Mutating a nanobody against RNA polymerase subunit Rpo11

The target was DNA-directed RNA polymerase subunit Rpo11 from Candidatus Micrarchaeota.

Target sequence: MEVKVLAKEKNVLELELEGGDRSLAQVIAERLNQEKDVDFAAYKVDHPLVSDPRLYVRTKKGDPVKLVLDTLKEIKKEVADFRKQFVEISK

Starting nanobody, numbered sequentially rather than by an antibody scheme: QVQLVESGGGSVQAGGSLRLSCAASGVTLSNLDLGWFRQAPGKQREFVAAITPRDGSTYYADSVKGRFTITRDNAKNTMYLQMDSLKPEDTAVYYCNALSTGEDSDDYDYWGQGTQVTVSS

Here is the predicted structure of the unmutated complex.
Amino acid sequence: MEVKVLAKEKNVLELELEGGDRSLAQVIAERLNQEKDVDFAAYKVDHPLVSDPRLYVRTKKGDPVKLVLDTLKEIKKEVADFRKQFVEISK
Amino acid sequence: QVQLVESGGGSVQAGGSLRLSCAASGVTLSNLDLGWFRQAPGKQREFVAAITPRDGSTYYADSVKGRFTITRDNAKNTMYLQMDSLKPEDTAVYYCNALSTGEDSDDYDYWGQGTQVTVSS
Repeated sequence: MEVKVLAKEKNVLELELEGGDRSLAQVIAERLNQEKDVDFAAYKVDHPLVSDPRLYVRTKKGDPVKLVLDTLKEIKKEVADFRKQFVEISK
Repeated sequence: QVQLVESGGGSVQAGGSLRLSCAASGVTLSNLDLGWFRQAPGKQREFVAAITPRDGSTYYADSVKGRFTITRDNAKNTMYLQMDSLKPEDTAVYYCNALSTGEDSDDYDYWGQGTQVTVSS
């Protein structure tokens, strides 16, 4: 997966996730929409079989790049916690 | 002076259609990140649809995907929201919005006055 920056402004970030999964863009957008400093986040896939997902973020305050990074850290922690619990289940 | 004026709201039965317009003056919409938001009584304002200045890409809230279409007519300096298959849950005041990412100092966040959409069962 490769991240392509389509727009990077003070309060706007638009990305294309080349080779990425729609579900990743969706989870990031859903988490961002829970943040008080985010006006909205949305994702799309124009042609589900051939198009790469896009993510659009507009902030009220703060750097949209930093907000996405913080969201990715939270997702990473949750996945790690899940994996740890799943290892216990597999025993 | 920047002014956004919504029109096209009204009452319609569930399953019906409406087309909202947002006419702009004092600013060129083709260069701005544009959107529609809505607010139902007692609820927070929520995102509906957006269209980008770069390549005209559109984004939608999950609740309206496949039913609503945002478009822009640069010649008329007007943005539209086509609303099809309307549901009672779509009842709200609809606001158009334009974001200017100014190079000078601050972003400018322009809002219209709102237009009421009422969808009855």

All structures and changes in binding described here were predicted by computer, and none was measured at the bench.

The first variant carried Y59R in CDR2. Binder Y59 had hydrogen-bonded to target E14 and lain against target E14, A42, Y43, K44, R54 and Y56. The mutation was predicted to be strongly deleterious. No reliable bound pose emerged, probably because a flexible, charged arginine could not replace a flat ring beside the positive target K44 and R54.

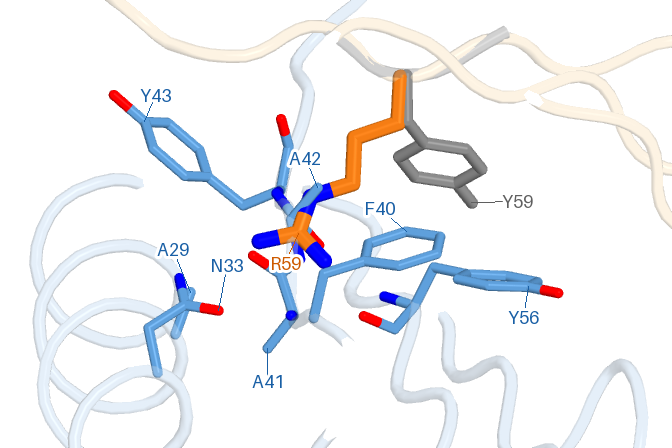
Y59R laid onto the earlier pose near target F40, A42, Y43 and Y56, with the old side chain gray, the new one orange and target residues blue. Only one of the repeated predictions is pictured each time, with dashes for its possible hydrogen bonds; the description keeps to bonds found in a majority of the models.

Next came R54K in CDR2, where the binder's arginine had touched target A7 and formed a salt bridge with E14. The result was a predicted loss. Lysine made no lasting contact, and binder S57 lost its hydrogen bond to target K44. Charge alone seemed insufficient without arginine's reach and broad tip.

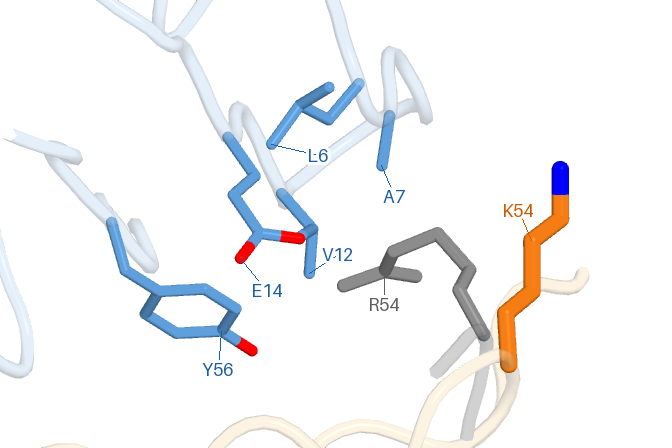
Binder R54K beside target L6, A7, V12, E14 and Y56.

T58D in CDR2 was combined with L99T and D107S in CDR3. Binder L99 had rested on target R58, while binder T58 only grazed target K44, and D107 grazed target K10 and N11. Together they were predicted to be deleterious. D58 made a backbone hydrogen bond to target K44, T99 hydrogen-bonded to target R58, and S107 had no stable partner. Binder D33, R54 and T101 lost contacts, which may have outweighed the new bonds, but no single mutation could be blamed.

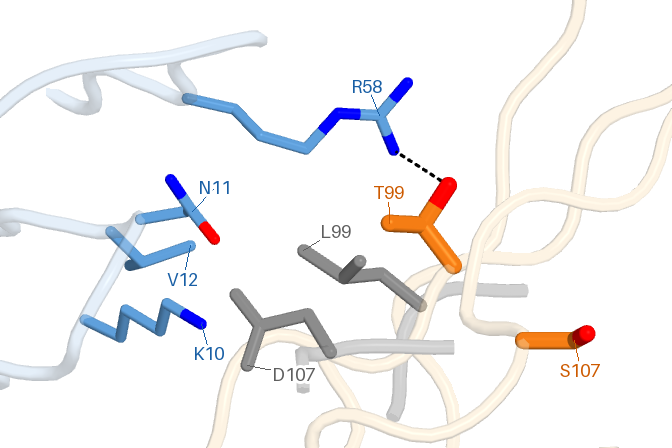
L99T and D107S with target K10, N11, V12 and R58.

T52D changed a CDR2 threonine that sat against target Y56. A large predicted loss followed, and the nanobody could not be placed with confidence. Burying a carboxylate against an aromatic ring, near the acidic target E14, was probably costly.

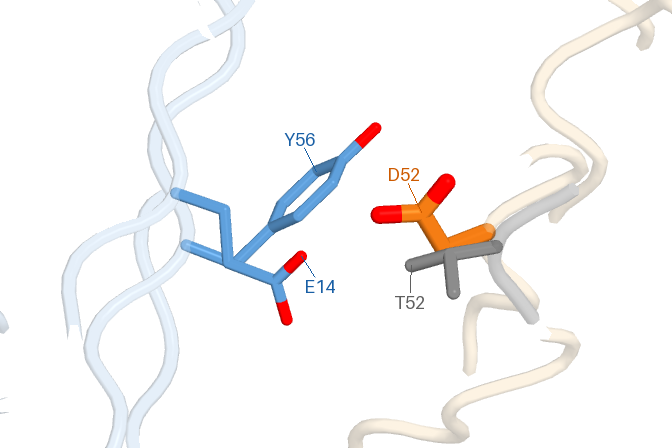
T52D near target E14 and Y56.

In CDR3, T101H replaced a threonine that touched target E9. This was predicted to be beneficial and became the baseline. Histidine kept the E9 contact and also reached target V12, suggesting that the larger side chain covered more of these strands.

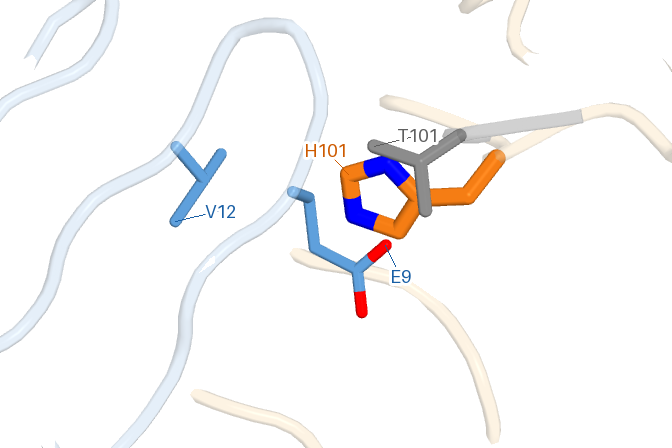
T101H with target E9 and V12.

The next variant combined T58A, Y59Q and N97K. Binder T58 had brushed target K44, Y59 had covered the patch around target Y43, and N97 in CDR3 had hydrogen-bonded to target R58. The set was predicted to be strongly deleterious and gave no dependable pose. Removing the ring and placing lysine near an arginine were both plausible causes, though they could not be separated.

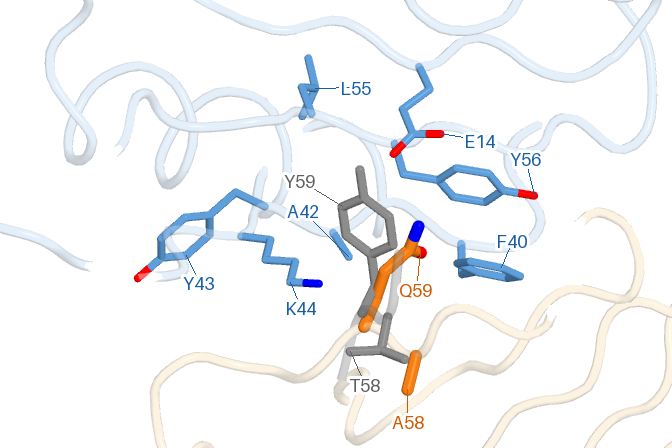
Y59Q and T58A near target E14, A42, Y43, K44 and Y56.

Y59W exchanged the tyrosine, with its hydrogen bond to target E14, for a larger aromatic residue. It brought a predicted loss. Tryptophan covered the same patch and added target L55, but lacked the hydrogen bond. Binder F47 also left target A42, S57 released target K44, and binder R54 shifted from target A7 to L6, close to the like-charged target R54. The bigger ring apparently disturbed its neighbors in this background.

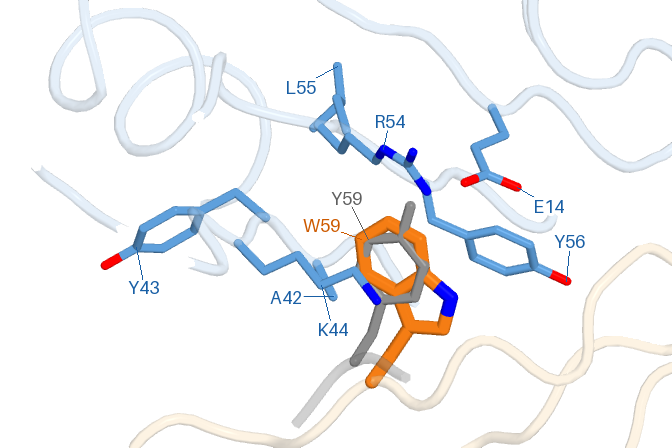
Y59W among target E14, Y43, K44, R54, L55 and Y56.

Y59V put a small, branched side chain in place of the same broadly packed tyrosine. The predicted loss was large, with no trustworthy pose. Valine was probably too short to span the patch.

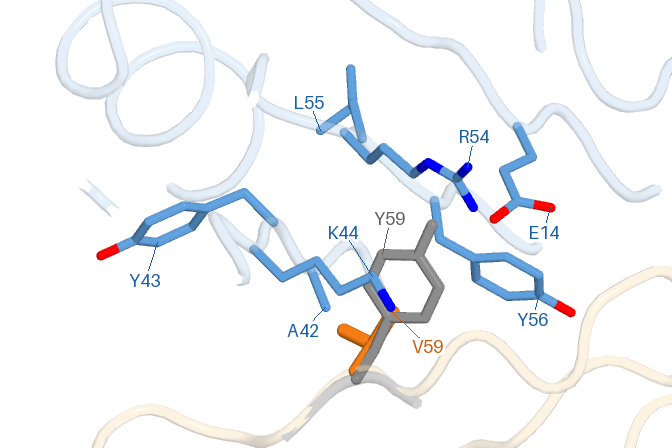
Y59V laid onto the earlier pose near target E14, A42, Y43, K44 and Y56.

D33R in CDR1 came with S105G and D106S in CDR3. Binder D33 had touched target V12 and hydrogen-bonded to Y56, with a backbone hydrogen bond to R58. S105 had skimmed target K10, with which D106 formed a salt bridge. The combination was predicted to be deleterious. R33 kept the V12 and Y56 contacts and paired with target E9, and G105 still skimmed K10. However, the K10 salt bridge vanished, as did that between binder R54 and target E14, so the new pairings may not have repaid the old.

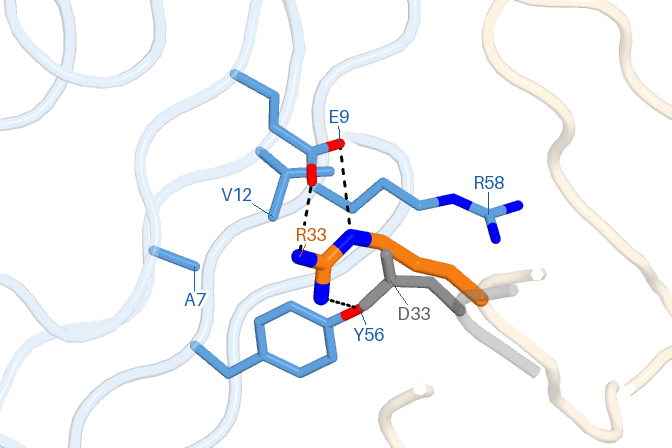
D33R with target A7, E9, V12, Y56 and R58.

N97S shortened the residue that hydrogen-bonded to target R58. It was predicted to be strongly deleterious. Serine still bonded to R58, while binder D109 gained a salt bridge to that arginine and binder D33 lost its backbone hydrogen bond to it. These contacts did not explain so large an effect.

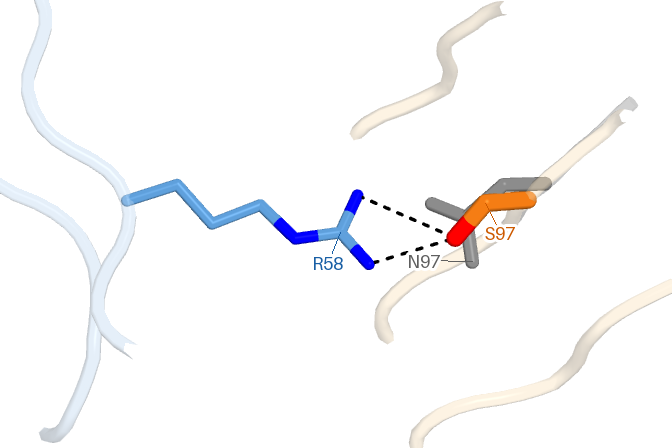
N97S beside target R58.

L34V, Y59W and L99R were then made together. Binder L34 in CDR1 had scarcely reached target R58, L99 had leaned on it, and Y59 had held its patch and its bond to target E14. The variant gave a predicted gain, and all three mutations joined H101 in the baseline. V34 made no persistent contact, and W59 again added target L55. R99 still lay against target R58 despite their like charges, formed a salt bridge with D39 and hydrogen-bonded to the backbone of T59 and K60. These links offered a plausible reason, but L99R was never tested alone.

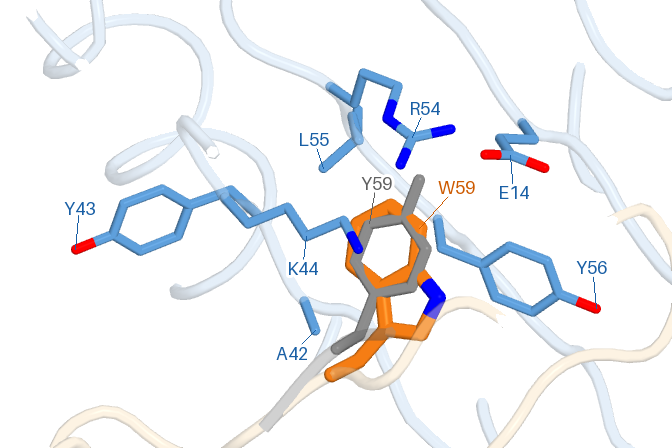
Y59W in the triple variant, with target E14, Y43, K44, R54, L55 and Y56.

Another variant carried T58N, N97A and H101L. Binder T58 by now had a backbone hydrogen bond to target K44, N97 bonded to target R58, and H101 touched target E9 and V12. The outcome was a large predicted loss. N58 kept the backbone bond, but A97 lost hold of the target and L101 only grazed R58. Either CDR3 change, or both, could have been responsible.

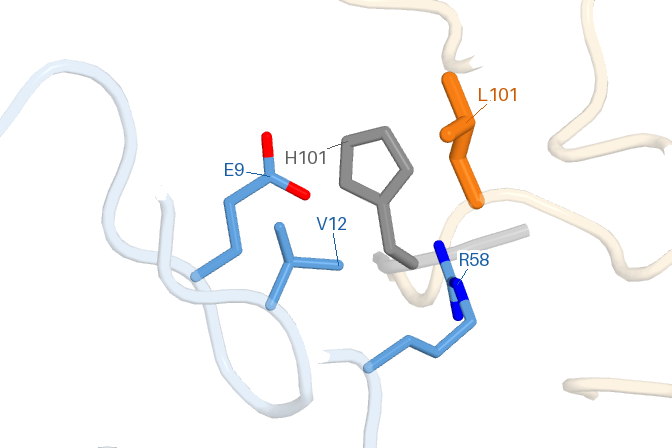
H101L with target E9, V12 and R58.

N31T altered a CDR1 residue with no consistent target contact. It was predicted to be neutral and was not kept. Threonine likewise stayed out of the interface, which probably explained the indifference.

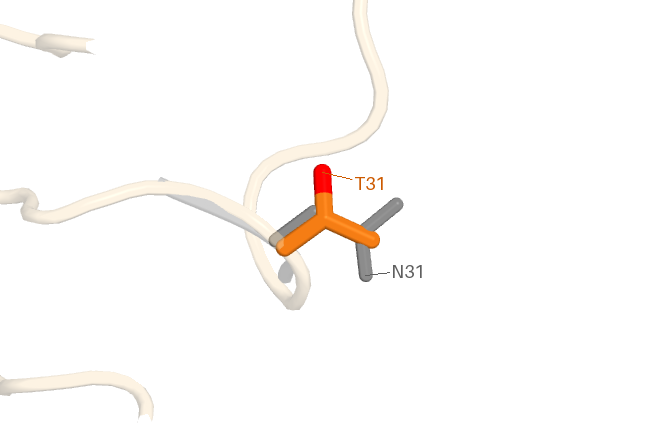
N31T, with no target residue close enough to draw.

W59Y restored tyrosine where tryptophan had covered target E14, A42 to K44, and R54 to Y56. The reversal was predicted to be strongly deleterious. The E14 hydrogen bond returned, but the L55 contact went, and binder D33 stopped pressing on target R58. The preferred ring thus depended on the background: tyrosine with binder L34 and L99, tryptophan with V34 and R99. The contacts did not clearly show why.

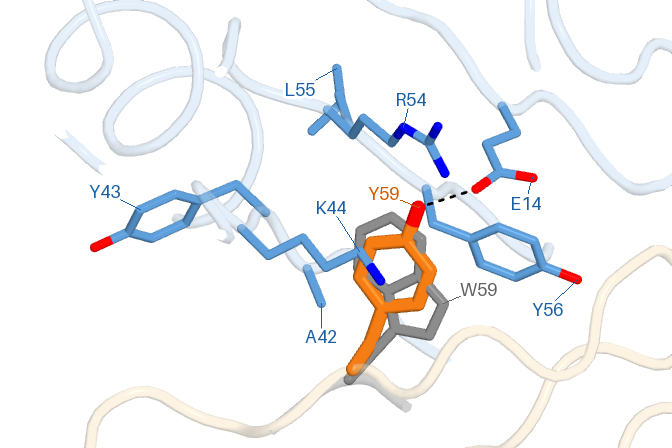
W59Y among target E14, Y43, K44, R54, L55 and Y56.

A50D changed a CDR2 alanine nestled against target F40. It produced a large predicted loss and no credible pose. This hydrophobic contact probably had little room or water for a charged group.

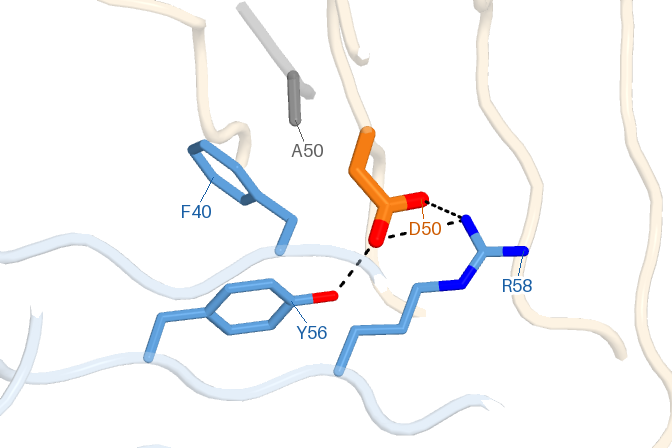
A50D near target F40, Y56 and R58.

E103N replaced a CDR3 glutamate in glancing contact with target K10. It was predicted to be beneficial and entered the baseline. N103 hydrogen-bonded to the K10 backbone, while binder H101 and the G102 backbone bonded to target E9, although H101 left V12. A shorter, neutral side chain may have let the loop settle closer to the acidic E9.

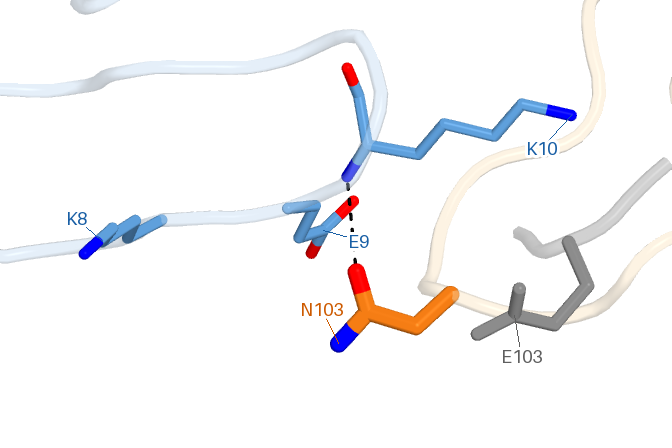
E103N with target K8, E9 and K10.

S57T added a methyl group to a CDR2 serine that hydrogen-bonded to target K44 and R54. A loss was predicted. Threonine touched K44 but made neither bond, perhaps because branching turned its hydroxyl away.

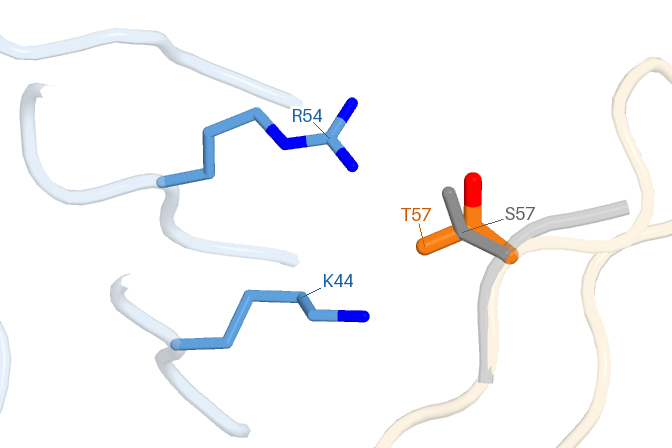
S57T beside target K44 and R54.

The best design overall carried L34V, Y59W, L99R, T101H and E103N. It showed a large predicted gain over the start, with a confidently modelled interface.

Final sequence: QVQLVESGGGSVQAGGSLRLSCAASGVTLSNLDVGWFRQAPGKQREFVAAITPRDGSTWYADSVKGRFTITRDNAKNTMYLQMDSLKPEDTAVYYCNARSHGNDSDDYDYWGQGTQVTVSS

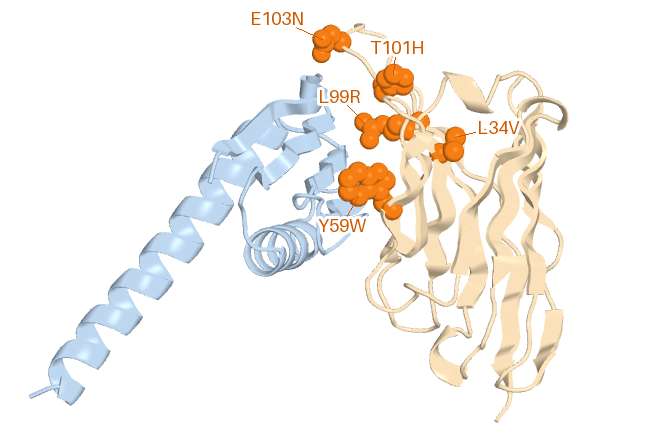
The whole final complex, with the target pale blue, the binder pale orange and side chains that differ from the start as orange spheres.

The predictions favored a binder that covered the target's strands with an uncharged core. Binder position 59 needed an aromatic ring, with tryptophan preferred only alongside V34 and R99. Binder F37, F47 and a small A50 met target F40, and T52 met target Y56.

Around that core, they favored polar side chains of particular lengths. Binder R54 paired with target E14, D55 with target R54, and S57 with target K44 and R54, while D33 and N97 held target R58. In CDR3, R99 reached target D39 and the backbone of T59 and K60, and H101 through N103 engaged target E9 and K10.

The predictions argued against aspartate at binder position 50 or 52, a nonaromatic residue at 59, and replacing N97. They also disfavored R54K and S57T, conservative swaps that kept the charge or hydroxyl but lost the bonds it had made.